The target is an ABM domain-containing protein from Sphingomonadales, possibly a single domain of it: MQNLVFVRFFPKEGAFDRVKAILETMVENTRTEPGCLVYDLYEVKDPEGNGGVLGLVEQYRDDAALLAHREYQYYKDYRATIMDYLRAPIEVNLLNPIDVR

The starting binder is a nanobody, numbered sequentially along its chain: QVKLEESGGGLVQAGGSLRLSCAASGRTSEINAVGWFRQTPGKERELVAAIKIYSGSTHYADSVKGRFTISRDNAKSTVYLQMNSLKPEDTAVYYCAALARGSDLNYWGPGTQVTVSS

A model of the two together, with the target as the first chain:
Amino acid sequence: MQNLVFVRFFPKEGAFDRVKAILETMVENTRTEPGCLVYDLYEVKDPEGNGGVLGLVEQYRDDAALLAHREYQYYKDYRATIMDYLRAPIEVNLLNPIDVR
Amino acid sequence: QVKLEESGGGLVQAGGSLRLSCAASGRTSEINAVGWFRQTPGKERELVAAIKIYSGSTHYADSVKGRFTISRDNAKSTVYLQMNSLKPEDTAVYYCAALARGSDLNYWGPGTQVTVSS
């Protein structure tokens, strides 16, 4: 059973590039995890095409893989670092499939 | 916040059975899944079994399939691990862990010792 996770990050004014750089390091690290199927970074745009929000689409083989992801030292390091650059808590959505191919 | 506490561990002879409980408190409506992990000294924690709270879907490690059963009682906010046909290799500290809606943190219980004597 696969876990799909959608995450949004809300950088403070002037912090977009810093948050992006931290997340790019997380992309490199997380893609090495045996239980990680997808870990993709996006800019989230509003209807007028404006950015300023970063998003991750994540997919793991099972619940254990998601639990393991959060226990790596680099996860703890990024979490400690990134919070200083955010204007709001990290938004985490665990998704249950209803109709997926 | 979500808080977890395991119970039901102890000493049992090989071939015996134990039932572990993982009681959740706090914002329990936000729990999406609960897993049981085990750890022996010097080794990493390994998944034993997991259950999705709303669907009831289960997953088992190959090493315990057919012997262990994970179940839930949502009214009591408790997840159980029934462990049958225990082997000395099942000796470990057993931890429950929860994935909660809206959180990027794992919630872990303090663990309960299971010792299977030969």
């Amino acid at each position: 059973m696969q876990n799909l996770v959608f995450v949004r990050f809300f950088p403070k004014e002037g912090a977009f590039d810093r948050v992006k750089a931290i997340l790019e390091t997380m992309v490199e690290n997380t893609r090495t995890e045996p239980g990680c199927l997808v870990y993709d970074l996006y800019e989230v745009k509003d209807p007028e095409g404006n950015g300023g929000v970063l998003g991750l689409v994540e997919q793991y083989r099972d619940d254990a893989a998601l639990l393991a992801h959060r226990e790596y030292q680099y996860y703890k390091d990024y979490r400690a670092t990134i919070m200083d650059y955010l204007r709001a808590p990290i938004e985490v959505n665990l998704l249950n499939p209803i109709d997926v191919r | 916040q979500v808080k977890l506490e395991e119970s039901g561990g102890g000493l049992v002879q090989a071939g015996g059975s134990l039932r572990l409980s993982c009681a959740a408190s706090g914002r329990t409506s936000e729990i999406n899944a609960v897993g049981w992990f085990r750890q022996t000294p010097g080794k990493e924690r390994e998944l034993v079994a997991a259950i999705k709270i709303y669907s009831g879907s289960t997953h088992y490690a190959d090493s315990v399939k057919g012997r262990f059963t994970i179940s839930r009682d949502n009214a009591k906010s408790t997840v159980y691990l029934q462990m049958n046909s225990l082997k000395p290799e099942d000796t470990a500290v057993y931890y429950c862990a929860a994935l909660a809606r809206g959180s990027d943190l794992n919630y872990w219980g303090p663990g309960t010792q299971v010792t299977v004597s030969s």

The site combines a helical surface of the target, from Asp63 to Arg79, with strand residues Asn3, Val92 and Leu94 and loop residues Met1, Gln2 and Asp62. The nanobody meets it with all three CDRs and part of its framework. Every structure, and every gain, loss or tie described here, is a computed estimate rather than a measurement.

The first step pairs S103Y with L105W in CDR3. Ser103 forms a backbone hydrogen bond with the target's Arg70, while Leu105 rests against its Arg79. Predicted affinity falls sharply, and the starting design remains the current lead. The variant has no reliable pose, so it is only a guess that these aromatic rings are too bulky.

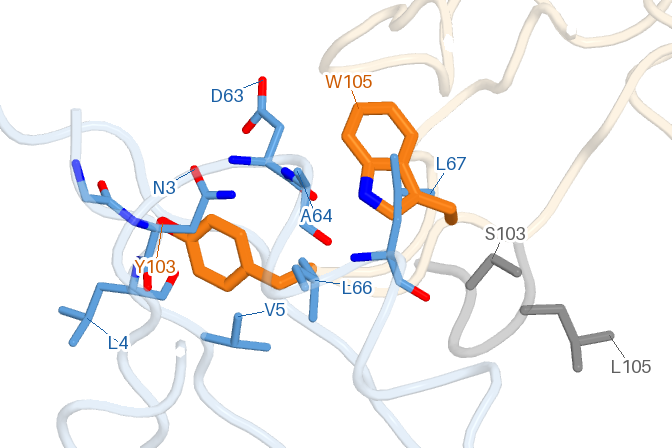
S103Y and L105W laid onto the earlier pose near target Asp63, Leu66 and Leu67, with old side chains gray, new ones orange and target residues blue. Throughout, dashed lines are the polar contacts of just the one model drawn; the text goes by what most predictions agree on, which may be fewer bonds.

L105E on its own replaces the same leucine beside target Arg79. The modelled interaction gets stronger, and the variant becomes the current lead. Glutamate keeps the packing and adds a salt bridge, probably because its chain can lie along the arginine while presenting an opposite charge.

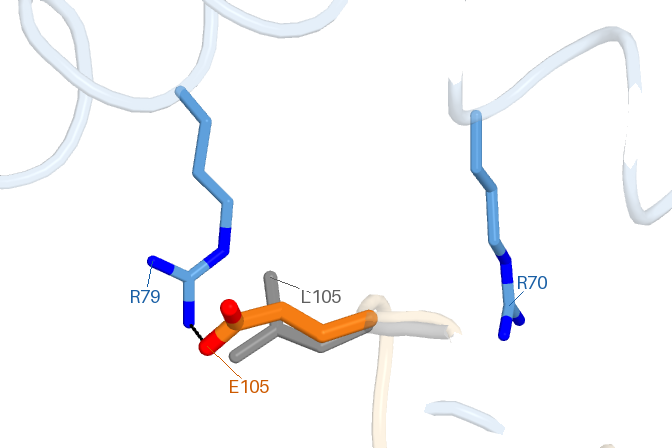
L105E with target Arg70 and Arg79.

Next come N32H in CDR1 and L99I in CDR3. Asn32 touches the target's Leu94, and Leu99 lies against its Asp63, Leu66 and Leu67. Predicted affinity rises, so both replacements are kept. The partners are unchanged. A ring or a differently branched chain may fit them more closely, but the contacts do not show which matters.

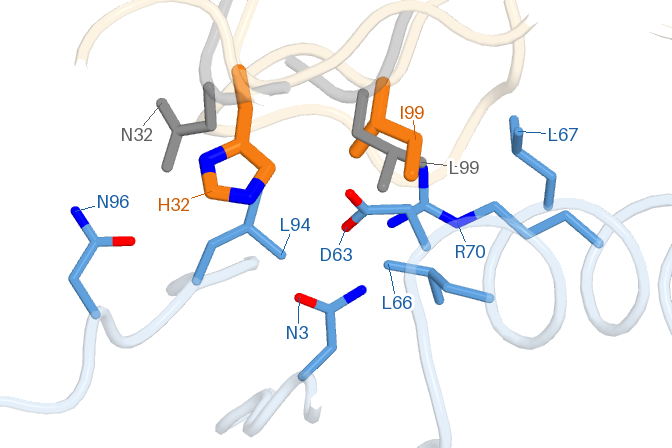
L99I and N32H with target Asp63, Leu66, Leu67 and Leu94.

H59R, I99L and S103V follow. His59 in CDR2 grazes target Met1 and Asp62, Ile99 covers Asp63, Leu66 and Leu67, and Ser103 bonds to Arg70. The combination underperforms in silico and is dropped. Leu99 and Val103 preserve their contacts. Arg59 forms a salt bridge with target Asp62 but also approaches the positive Arg61, and the binder's Lys52 loses its hydrogen bond to target Asn3. Charge repulsion may contribute, as may undoing the isoleucine.

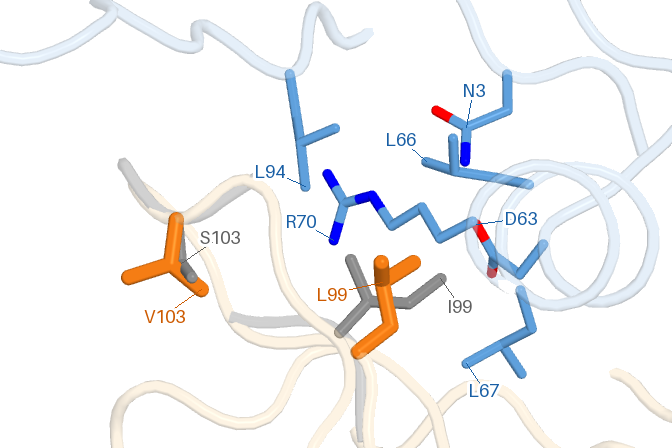
I99L and S103V with target Asp63, Leu66, Leu67 and Arg70.

A100F and E105L both fall in CDR3. Ala100 hardly reaches the target's Leu94, whereas Glu105 pairs with its Arg79 and has a backbone hydrogen bond with Arg70. The predicted effect is negative. Phenylalanine finds no new packing, and leucine gives up the salt bridge. That loss is the likely cost, given what glutamate achieved alone.

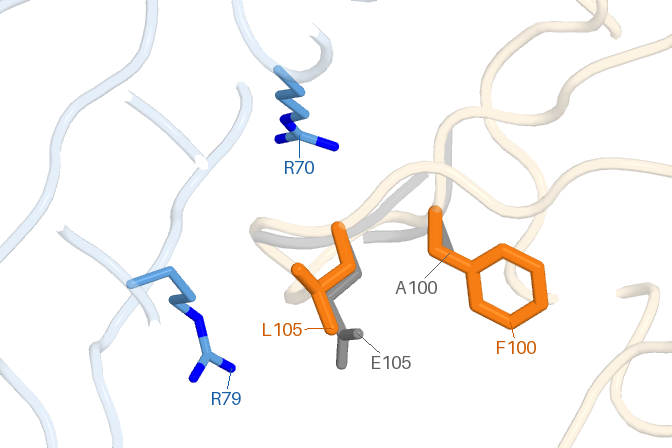
E105L and A100F with target Arg70 and Arg79.

In CDR2, K52R is combined with Y54S. Lys52 touches target Met1, hydrogen-bonds to Asn3 and forms a salt bridge with Asp63, while Tyr54 has no lasting partner. Predicted affinity increases, and both pass into the current lead. Arg52 keeps the bridge, adds packing on target Asp63 and bonds to the backbone of Gln2 in place of Asn3. The binder's His32 also gains a hydrogen bond to Asp63. Ser54 stays unengaged, so arginine's broad, bond-donating tip is the more plausible cause, though it is not tested alone.

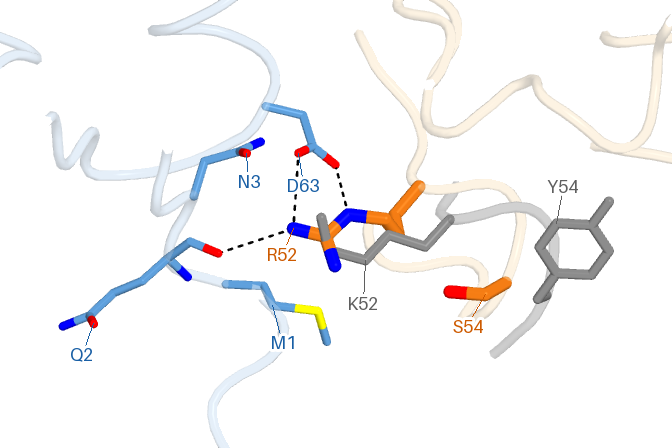
K52R and Y54S with target Met1, Gln2, Asn3 and Asp63.

The next step joins G35V, I99V and D104L. Gly35 in CDR1 skims target Leu67, and Ile99 sits on Leu66 and Leu67. Asp104 has a salt bridge with target Arg79 and a backbone hydrogen bond with Tyr75. The modelled interaction gets weaker. Val99 keeps its partners, Val35 packs against target Ala64 and Leu67, and Leu104 trades the bridge for Ile90 and Val92. However, the binder's Ala50, Arg52 and His59 lose contacts around target Asp62 to Ala64. Adding bulk at the former glycine may displace CDR2.

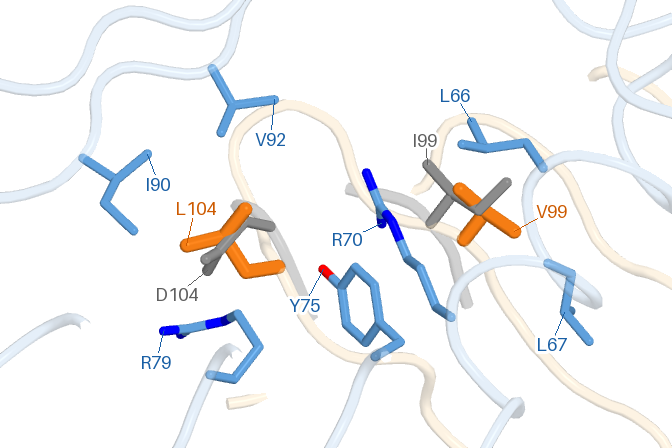
D104L and I99V with target Leu66, Leu67, Tyr75, Arg79, Ile90 and Val92.

A97V enlarges a CDR3 residue that only brushes the target's Leu67. Predicted affinity holds steady, and alanine stays. Valine does pack against the leucine, so an added hydrophobic contact need not bring a gain.

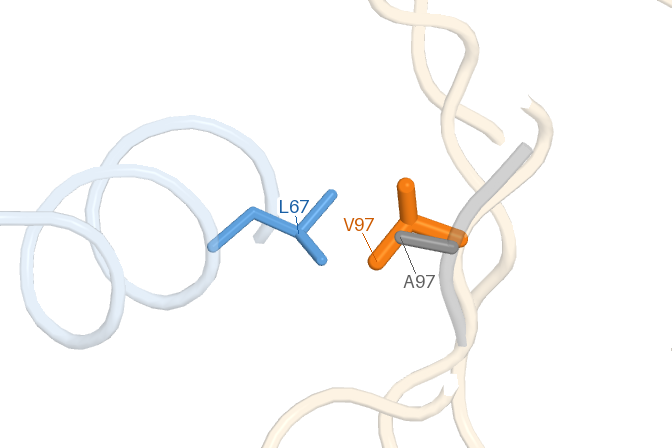
A97V with target Leu67.

S57V and D104P change a CDR2 serine with no regular partner and the aspartate that binds target Arg79 and Tyr75. The predicted effect is neutral, and neither is adopted. Val57 reaches the target's Met1. Pro104 loses the salt bridge, but packs on target Arg79 and Val92 and has backbone hydrogen bonds with Arg70 and Tyr75. The new contacts may offset the lost charge.

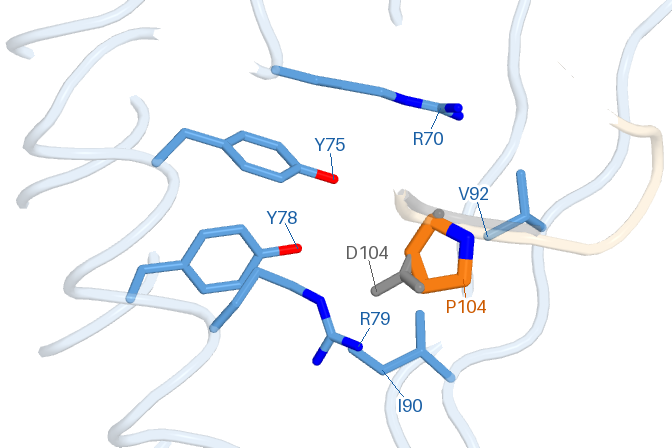
D104P with target Arg70, Tyr75, Arg79 and Val92.

A33K comes with S103A. Ala33 in CDR1 lies against the target's Asp63, and Ser103 has its backbone bond with Arg70. Predicted affinity decreases steeply. That bond survives, and Lys33 gains a salt bridge with target Asp63 and a hydrogen bond to Asn3. Yet the binder's His32 lets go of Asp63, Ala50 of Ala64, and Arg52 of Met1. Lysine may crowd an already well-served aspartate, although losing the serine could also matter.

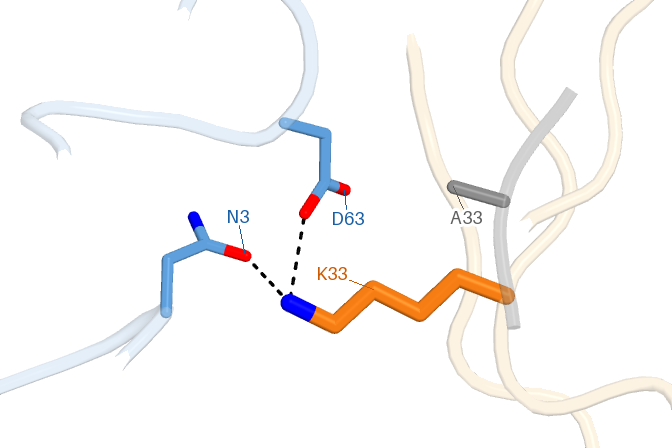
A33K with target Asn3 and Asp63.

H59S and I99V shorten two side chains. His59 now hydrogen-bonds to target Asp62 and touches Ala64, while Ile99 rests on Leu66 and Leu67. The variant ties with the current lead in silico and is set aside. Ser59 largely withdraws from its partners, and Val99 retains both leucines. This suggests that the histidine's contacts are dispensable and that position 99 tolerates a smaller branched residue.

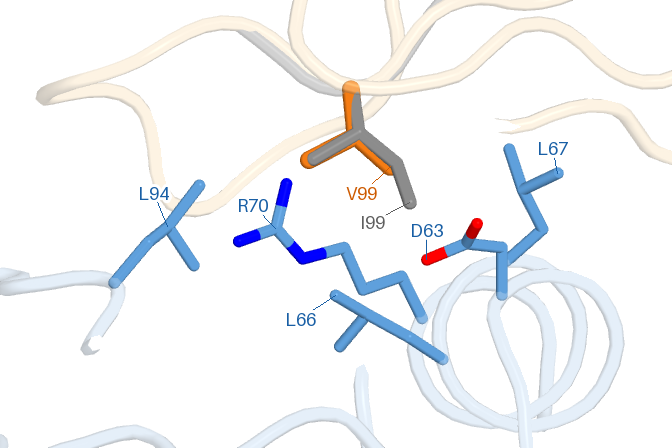
I99V with target Asp63, Leu66 and Leu67.

D104P returns alongside R101L. Arg101 in CDR3 scarcely meets the target's Leu94, and Asp104 still engages Arg79 and Tyr75. This pair outperforms the current lead in silico and is carried forward. Leu101 packs against target Leu94, while Pro104 touches Arg79 and Val92 and keeps the backbone bond with Tyr75. Since proline appeared earlier in a neutral pair, the leucine-to-leucine contact is a plausible source of the gain, perhaps helped by a stiffer loop.

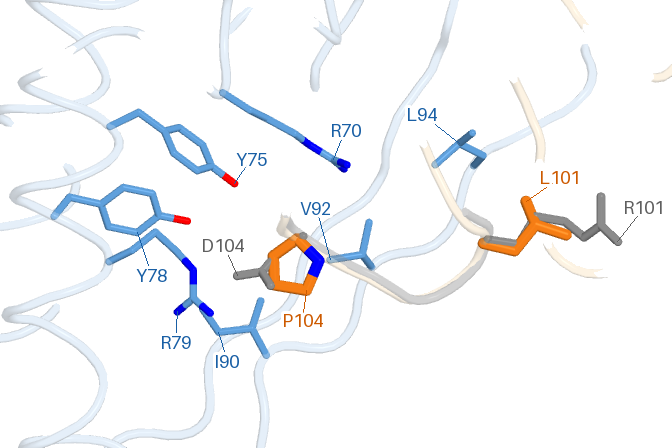
D104P and R101L with target Tyr75, Arg79, Val92 and Leu94.

A33V and G102Y replace the alanine against target Asp63 and a CDR3 glycine at the fringe of Val92. The modelled interaction gets much weaker. Val33 still touches the aspartate, and Tyr102 gains little. The binder's His32 loses hydrogen bonds to target Asn3 and Asp63, and Ala50 leaves Ala64. The resemblance to the A33K variant suggests limited room at position 33, though the loop may also need its flexible glycine.

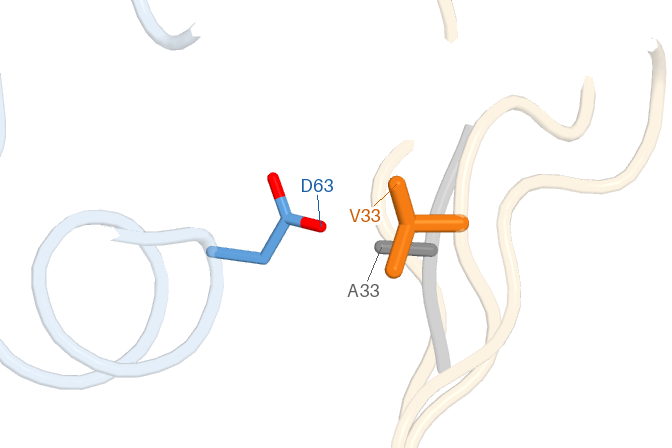
A33V with target Asp63.

A50M and S103D alter the CDR2 alanine on target Ala64 and the serine bonded to Arg70. Predicted affinity falls. Asp103 keeps the backbone bond without forming a salt bridge. Met50 extends onto target Asp63, but the binder's Arg52 stops packing there, and His32 and His59 lose hydrogen bonds to target Asn3 and Asp62, respectively. Methionine may be pushing its neighbours aside.

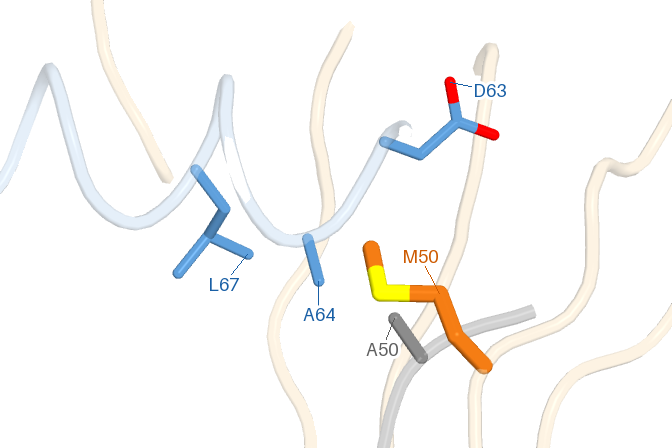
A50M with target Asp63, Ala64 and Leu67.

Another step combines R52L and L101H. Arg52 binds the backbone of target Met1 and Gln2 and the charge of Asp63, while Leu101 touches Leu94. The predicted effect is strongly negative. His101 maintains contact, but Leu52 is left only just within reach of the aspartate. Leucine can supply neither the salt bridge nor the side-chain hydrogen bonds, which probably explains much of the drop.

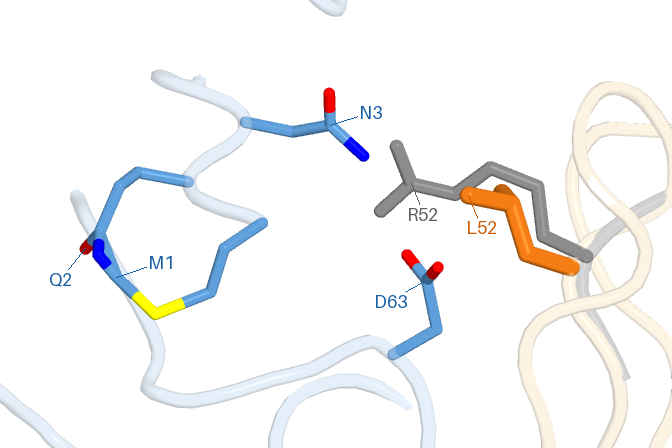
R52L with target Met1, Gln2, Asn3 and Asp63.

S29E, S55N and A100V span all three CDRs. Ser55 touches the target's Met1, while Ser29 and Ala100 have no consistent partners. Predicted affinity rises, and all three enter the current lead. Glu29 and Val100 remain unengaged, Asn55 loosens from Met1, and the binder's Ile99 regains packing on target Asp63. These contacts offer little explanation for the gain.

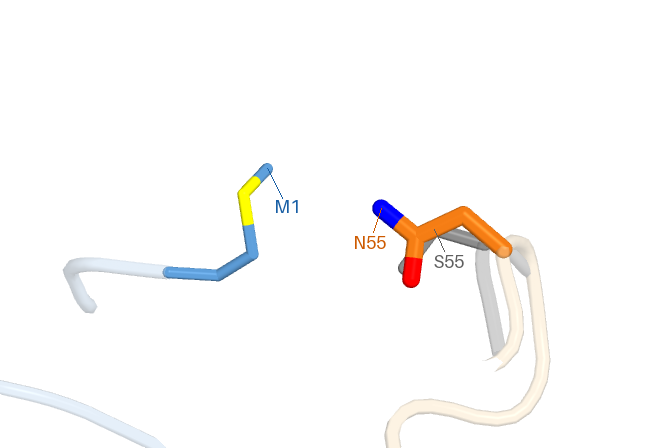
S55N with target Met1.

S57K replaces a CDR2 serine that lightly touches target Met1. Predicted affinity is essentially unchanged, and serine stays. Lysine finds no stable partner, so its charge apparently has little to act on.

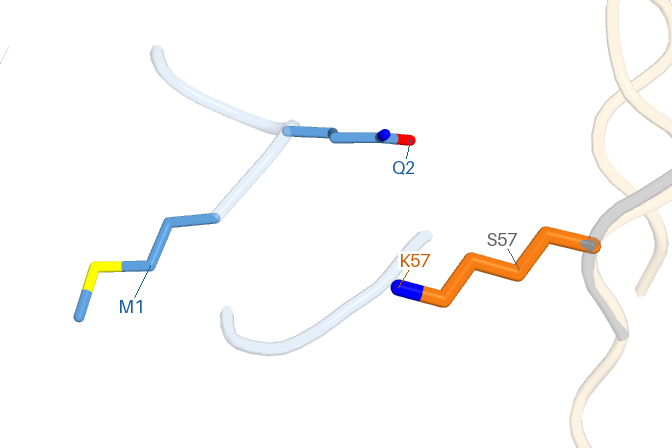
S57K with target Met1 and Gln2.

The best design carries S29E, N32H, K52R, Y54S, S55N, L99I, A100V, R101L, D104P and L105E. It far outperforms the starting nanobody in silico, and its interface is modelled with confidence.

Its sequence is: QVKLEESGGGLVQAGGSLRLSCAASGRTEEIHAVGWFRQTPGKERELVAAIRISNGSTHYADSVKGRFTISRDNAKSTVYLQMNSLKPEDTAVYYCAAIVLGSPENYWGPGTQVTVSS

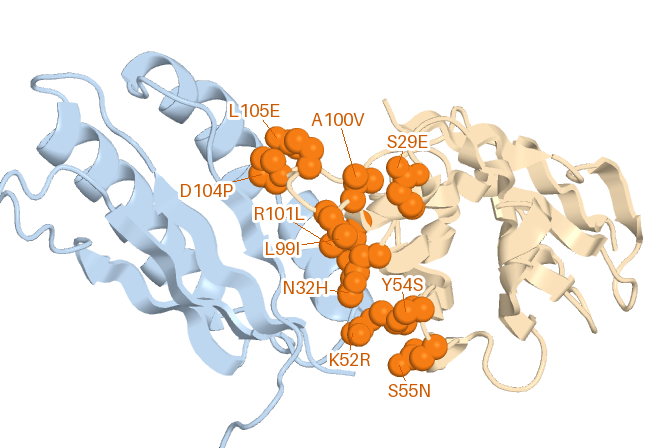
The final complex, with the target pale blue, the binder pale orange and side chains that differ from the start as orange spheres.

For this target, the predictions favor opposite charges at two places: the binder's Arg52 against target Asp63 and the N-terminal backbone, and its Glu105 against target Arg79. Glu105 has the clearest support, having been tested alone. Elsewhere they favor a branched aliphatic residue at 99 over target Leu66 and Leu67, leucine at 101 on Leu94, and proline at 104 beside Val92. Histidine at 32 both touches target Leu94 and hydrogen-bonds to Asn3 and Asp63. The binder's Phe37, Leu47, Asn106 and Trp108, never varied, hold the helical surface around target Ala64 to Glu71.

The predictions also favor keeping Ala33, Gly35, Ala50, Gly102 and Ser103, since every variant that changes one of them does worse, though always with other replacements present. Avoid removing the charges at 52 and 105, and be wary of extra bulk near target Asp63 and Ala64, where a new contact repeatedly comes with the loss of existing ones.